Designing a nanobody against an Actinomycetes cupin domain protein

The target is an (S)-ureidoglycine aminohydrolase cupin domain-containing protein from Actinomycetes.

Target sequence: MNEPELAAQRLLAQDAATVPVEHTPVDARDVVEGHPTQGAQTLHVQDVVEVGVWEITSGVVEDIETEEAFVVLSGRGRIEFADGSSLALHAGTVVRLQAGDRTRWTVYETLRKLYVLLPDSAKEVTS

Starting nanobody, numbered sequentially along the chain: EVQLVESGGGLVQPGGSLTLSCAASGFTFIISIMAWYRQAPGKKRELVAGIASGGITGYADSVKGRFTISRDNAKNSVYLQMNSLRAEDTAVYYCAASTVAKGLLTNKYRYWGQGTLVTVSS

This is the structural model for those sequences.
């Protein structure tokens, strides 16, 4: 294993805030308000873990979430959950989503997050 | 109308090779995440390999080193090269696509083909 190749594999992006992300319209079935567009760029995959960047423009959308943790890099919005709770989103906000969470995202300013997709750890127990 | 059409399945001996193809239409292919899943009789459908819009790939442990996923954006096609085939690779193989713009490990693949049967038998 070469030391230069090992070092190159450690860097996933120089700046997650500026990683290019190509957008497409959010599927109309998921849109509550506006004409939001979204995109993502996968940065790394190992086993059942994935790191990437996701971005969405202003609007209101609904989603059913996967097992995930994310940090907001830029933008402004809110997530509402089926139990009536909600979280404000701004740069630096860190959120843990559980698979199956039903959410409504209200995006006030184009929001970018760095995400980590996680295995469904609630079902895994030490044997 | 979205369509995913698999081809290339068939009967092959252990140790053999097979190339699966999936022709896609009805969505913006270049931004999509494409995957191959398989389902053996009596088992749940499982991810075999995925390829992100930017080309990063991921593989199930059981196929790493033997299978290679690739895409041809000019032909709106995704391929699965299967080498060193084993009896446990016998399954119906499905092409799947997501345009929700999430990663390879998503369970949000909304589009599926009808499948192509691969049988590995001596």

Every structure and every effect on binding described here is a computer prediction, not a measurement.

The first step pairs I31W in CDR1 with A101V in CDR3 and is predicted to be strongly deleterious. In the starting design, Ile31 rests against the target's Glu22 and Thr24, and Ala101 against its Ala40. Both replacements are bulkier and may not fit, but the variant cannot be placed reliably on the target, so neither can be singled out. The starting design remains the incumbent, the best design so far.

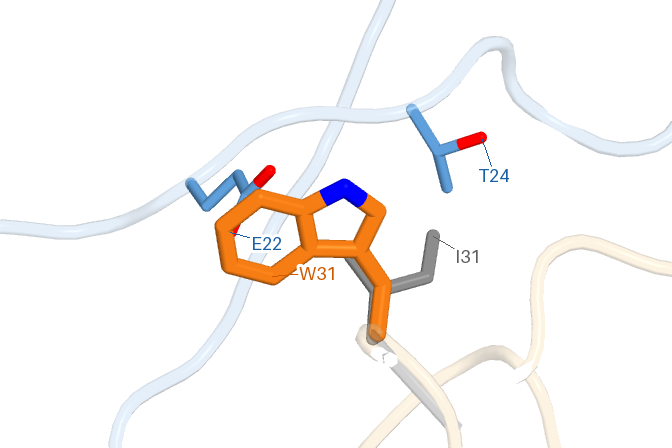
I31W laid onto the earlier design's pose, with the old side chain in gray, the new one in orange, and target residues Glu22 and Thr24 in blue. In every panel, a dashed line is a polar contact in that particular model; the text follows the consensus of the predictions, so the two can differ.

Next, K102R and G103H in CDR3 are expected to reduce affinity. The binder's Lys102 lies against the target's Trp54 and forms a salt bridge with its Glu68, while the backbone of Gly103 hydrogen-bonds to target Glu50. The loop may need glycine's small size or flexibility here, though the variant's placement is too uncertain to tell. Both mutations are dropped.

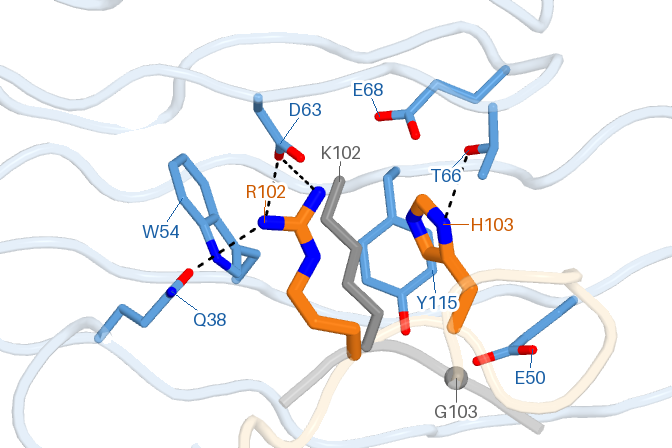
K102R and G103H, with target residues including Glu50, Trp54 and Glu68.

G54N, alone in CDR2, is predicted to be beneficial. Glycine makes no lasting contact, whereas asparagine leans on the target's Gln41 and hydrogen-bonds both to it and to the backbone of neighboring Thr42. A short amide suits these polar partners, and the gain apparently outweighs a lost salt bridge between binder Lys108 and target Asp63. This variant becomes the incumbent.

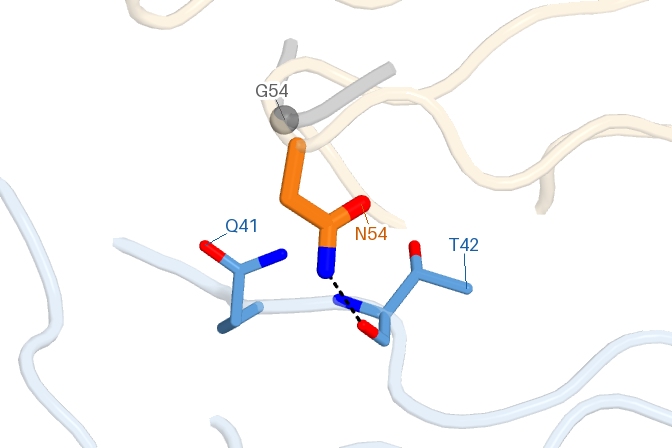
G54N, with target residues Gln41 and Thr42.

With T57Y in CDR2 and K102N in CDR3, predicted binding is much weaker. The incumbent's Thr57 only grazes target Val45, while its Lys102 pairs with target Glu68 and lies against Tyr115. Asparagine cannot keep that salt bridge, and tyrosine may crowd the edge of the interface. With no reliable model of the new complex, both explanations remain guesses. The incumbent stays.

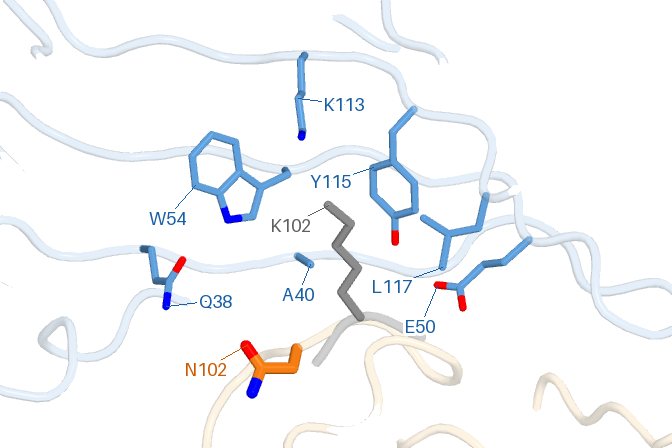
K102N, with target residues including Trp54, Lys113 and Tyr115.

The following step combines I30S in CDR1 with V100Q in CDR3 and is expected to enhance affinity. Position 30 has no stable contact before or after. At position 100, a valine that merely brushes target Gln38 becomes a glutamine that settles against it and hydrogen-bonds to target Asp30. That is a plausible source of the gain, though the mutations are not tested separately. Both carry forward, despite binder Leu104 and Thr106 losing contact with target Val45 and Val48.

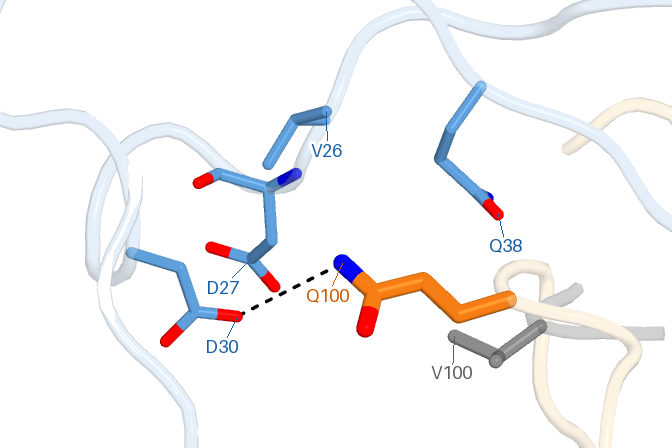
V100Q, with target residues Val26, Asp27, Asp30 and Gln38.

Predicted binding is stronger with T99N and A101P, both in CDR3. Thr99 hardly reaches target Thr24, but Asn99 sits against the target's Asp27 and hydrogen-bonds to its Asp30. Proline turns alanine's light touch into close contact along the target strand of Gln38, Gly39 and Ala40, and its ring may also stiffen the loop. Elsewhere, binder Asn54 regains its hydrogen bond to target Gln41, and binder Leu105 and Thr106 meet target Val48. The pair joins the incumbent.

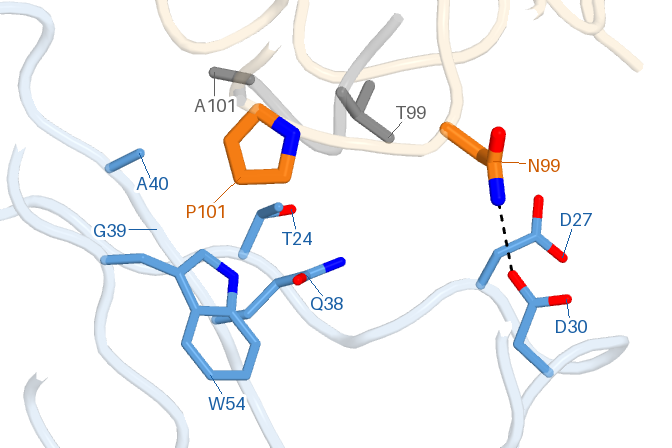
A101P and T99N, with target residues including Asp27, Asp30, Gln38 and Ala40.

Q100I and K102Y, in the same loop, are together predicted to be beneficial. Position 100 by now makes only glancing contact, as either residue. Lys102 has its salt bridge to target Glu68 but sits near the target's positively charged Lys113. Tyrosine removes that likely repulsion, hydrogen-bonds to both, and nestles among target Ala40, Trp54, Tyr115 and Leu117. Binder Pro101 also reaches Trp54. The contacts suggest that tyrosine matters more, and both mutations are kept.

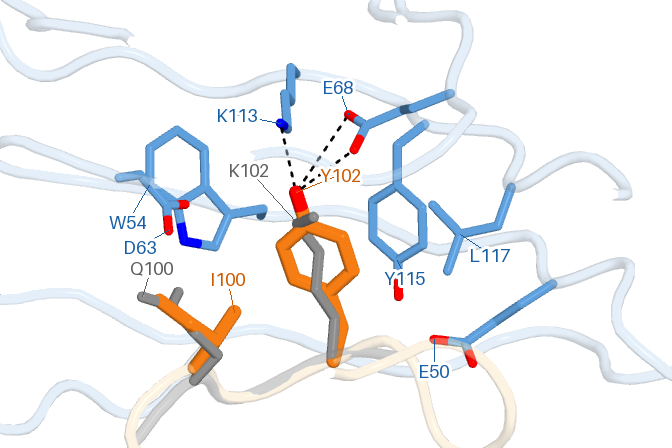
K102Y and Q100I, with target residues including Trp54, Glu68, Lys113 and Tyr115.

Y102L on its own is expected to reduce affinity sharply. Leucine only skims the target's Gln38, Ala40 and Trp54, and has no hydroxyl for Glu68 or Lys113. The nanobody shifts, gaining some contacts through Pro101 and Leu105 but losing others through Ala52 and Asn99. A hydrophobic side chain alone seems insufficient for this pocket, and Tyr102 stays.

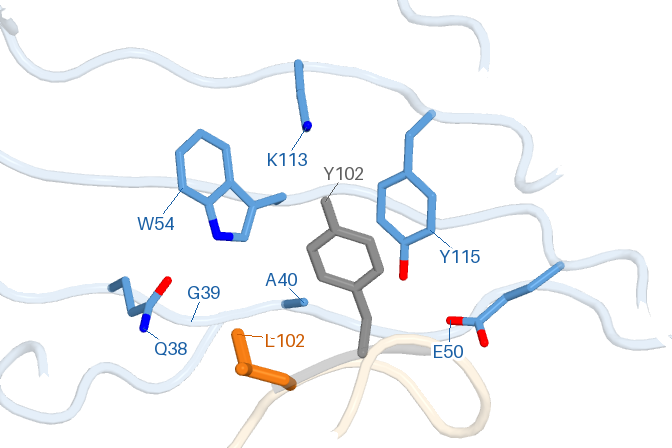
Y102L, with target residues including Gln38, Ala40 and Trp54.

Combining P101E with Y102W makes predicted binding far weaker. Glutamate keeps none of proline's contacts. Tryptophan still meets the target's Ala40, Trp54, Tyr115 and Leu117, but lacks tyrosine's hydrogen bonds. The binder moves, and its Asn99 and Tyr111 lose hydrogen bonds too. Either mutation could be responsible, and neither is kept.

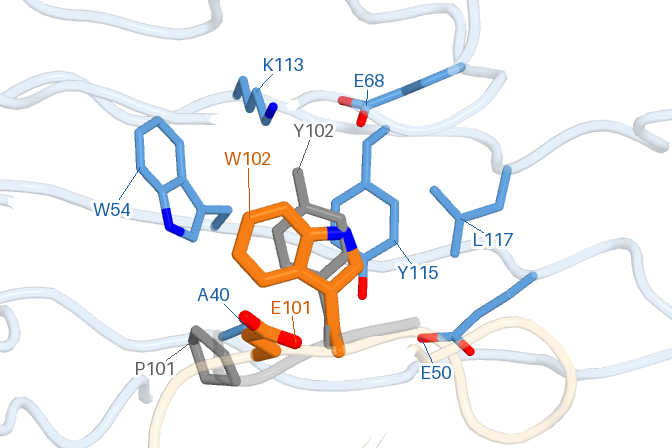
Y102W and P101E, with target residues including Ala40, Trp54, Tyr115 and Leu117.

The single CDR3 mutation N99Y is predicted to be deleterious. The incumbent's Asn99 hydrogen-bonds to target Asp30 and, through its backbone, to target Gln38. Tyrosine lies against the target's Asp27 and Asp30 but makes neither bond. This acidic patch appears to favor a compact hydrogen-bond donor over a large ring, so asparagine remains.

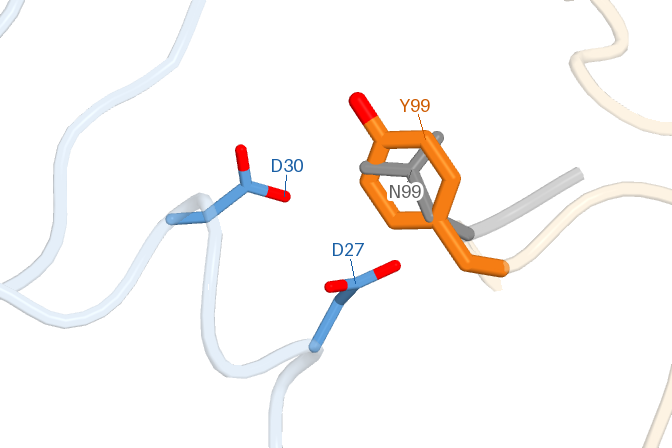
N99Y, with target residues Asp27 and Asp30.

Y102R with R110Y, both in CDR3, is expected to reduce affinity greatly. Arg102 behaves much like the earlier lysine, pairing with target Glu68 and touching Tyr115 while placing a positive charge near target Lys113. Tyr110 gives up arginine's salt bridges to target Asp27 and Asp30 and finds no steady partner. Binder Asn99 also loses its hydrogen bonds. The cost cannot be divided between the two sites, and the incumbent is unchanged.

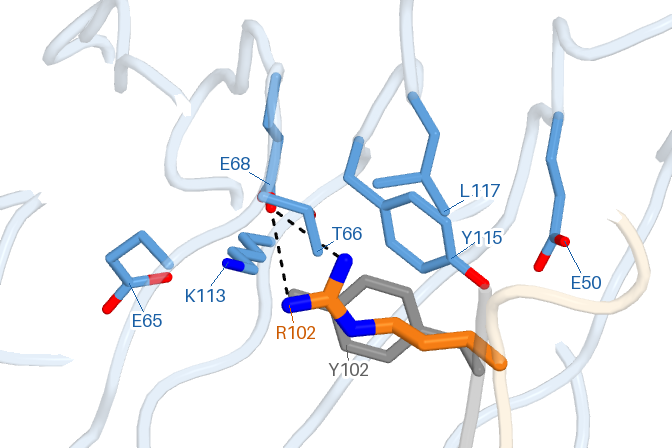
Y102R, with target residues including Glu68, Lys113 and Tyr115.

N54G and P101A restore two starting residues, a step predicted to be strongly deleterious. Glycine loses the hydrogen bonds to target Gln41 and Thr42. Alanine keeps target Ala40 but lets go of Gln38, Gly39 and Trp54, and the bond from binder Asn99 to target Asp30 disappears. This agrees with the earlier steps that introduced Asn54 and Pro101, and both stay.

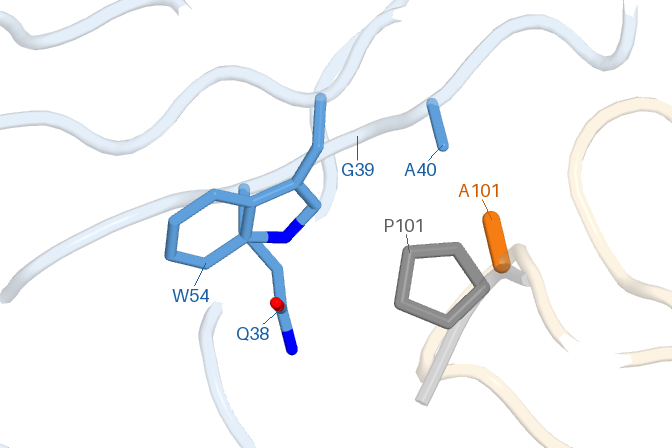
P101A, with target residues Gln38, Gly39, Ala40 and Trp54.

Predicted binding is much weaker after A52G in CDR2 and L104I in CDR3. Removing alanine's methyl group ends its contact with target Thr42. Ile104 keeps leucine's backbone hydrogen bond to target Glu50 and adds contact with both Glu50 and Thr42. Binder Leu105 trades target Asp47 for Val45, and binder Asn99 loses its backbone bond. These mixed changes do not readily explain so large a drop. The pair is discarded.

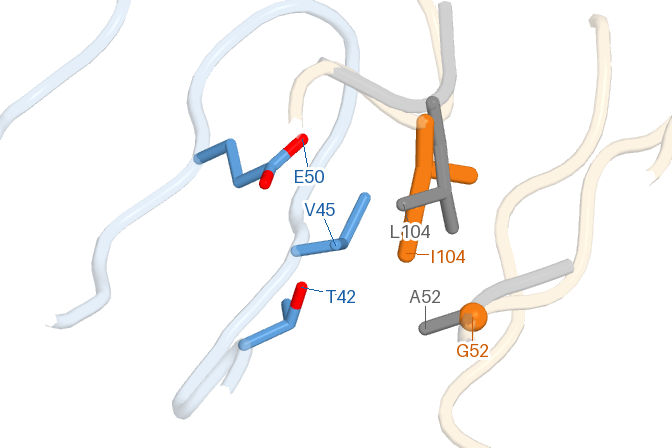
L104I and A52G, with target residues Thr42, Val45 and Glu50.

N99H and P101L together are expected to reduce affinity. His99 keeps the backbone bond to target Gln38 but loses asparagine's hold on Asp27 and Asp30. Leu101 reaches target Thr24 while giving up Ala40 and Trp54. Binder Lys108 recovers its salt bridge with target Asp63, apparently without making up the difference, and the incumbent holds.

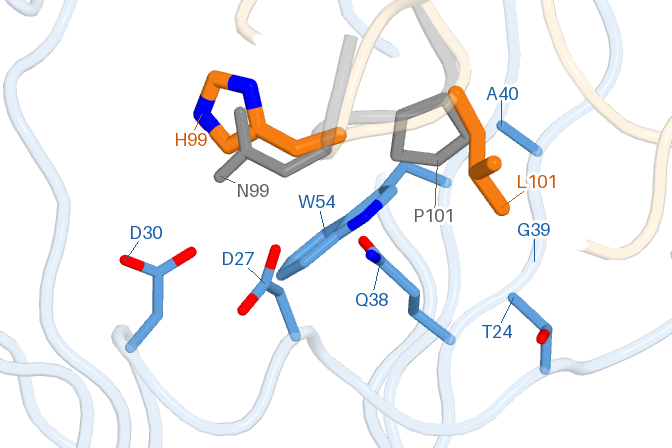
P101L and N99H, with target residues including Thr24, Asp30, Gln38 and Trp54.

I31L in CDR1 and L105V in CDR3 are predicted to be roughly neutral. Leu31 keeps contact with target Glu22 but not Thr24, and Val105 keeps target Val48 but not Asp47. Binder Tyr111 also loses a hydrogen bond to target Arg29. These positions seem to tolerate similar aliphatic residues, but without a clear gain the incumbent stays.

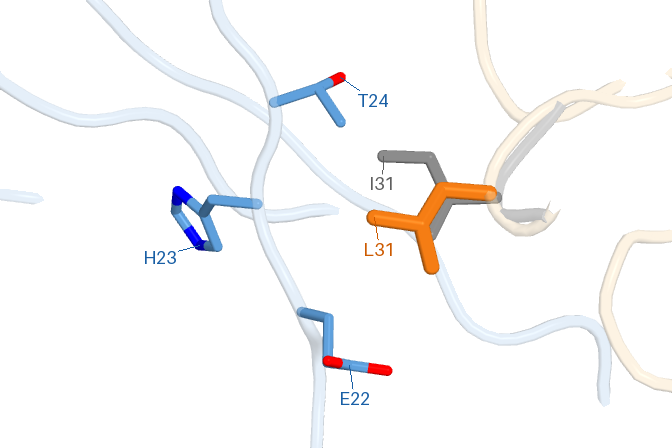
I31L, with target residues Glu22, His23 and Thr24.

The best design of the series is the one formed by Q100I and K102Y. Relative to the start it carries I30S, G54N, T99N, V100I, A101P and K102Y. Its predicted binding is far stronger, and its interface is modelled with confidence.

Final sequence: EVQLVESGGGLVQPGGSLTLSCAASGFTFSISIMAWYRQAPGKKRELVAGIASNGITGYADSVKGRFTISRDNAKNSVYLQMNSLRAEDTAVYYCAASNIPYGLLTNKYRYWGQGTLVTVSS

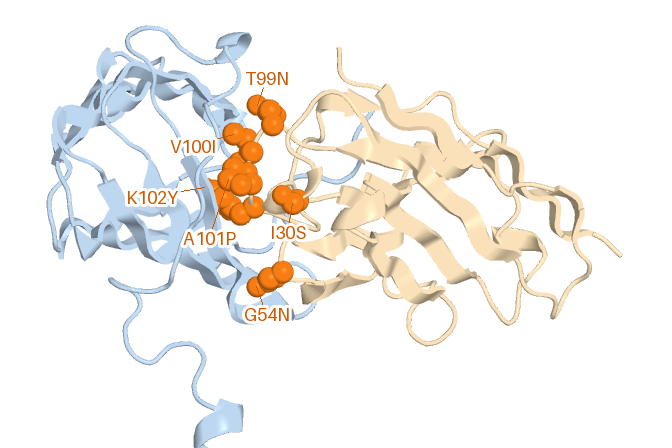
The whole final complex, with the target in pale blue, the binder in pale orange, and side chains that differ from the start as orange spheres.

Against this target, the predictions favor an interface centered on CDR3. Position 102 does best with tyrosine, whose ring fits among the target's Ala40, Trp54, Tyr115 and Leu117 while its hydroxyl can serve both Glu68 and Lys113. Position 101 favors proline against the target strand from Gln38 to Ala40. The target's acidic Asp27 and Asp30 are best met by a small amide at 99, supported by the binder's Arg110 and Tyr111. The backbone at binder positions 103 and 104 holds target Glu50.

In CDR2, the predictions favor asparagine at 54 for hydrogen bonds to target Gln41 and Thr42, with the nonpolar Ala52 and Ile56 resting along the same strand. Aliphatic side chains suit binder positions 31 and 105, while the separate value of Ser30 and Ile100 is unresolved.

The clearest things to avoid, by prediction, are leucine at 102 and tyrosine at 99, each tested alone. Paired mutations also caution against a positive charge at 102, replacing Pro101 or Arg110, adding bulk at 31, 57 or 103, and combining Gly52 with Ile104, although those steps cannot assign the effect to one residue.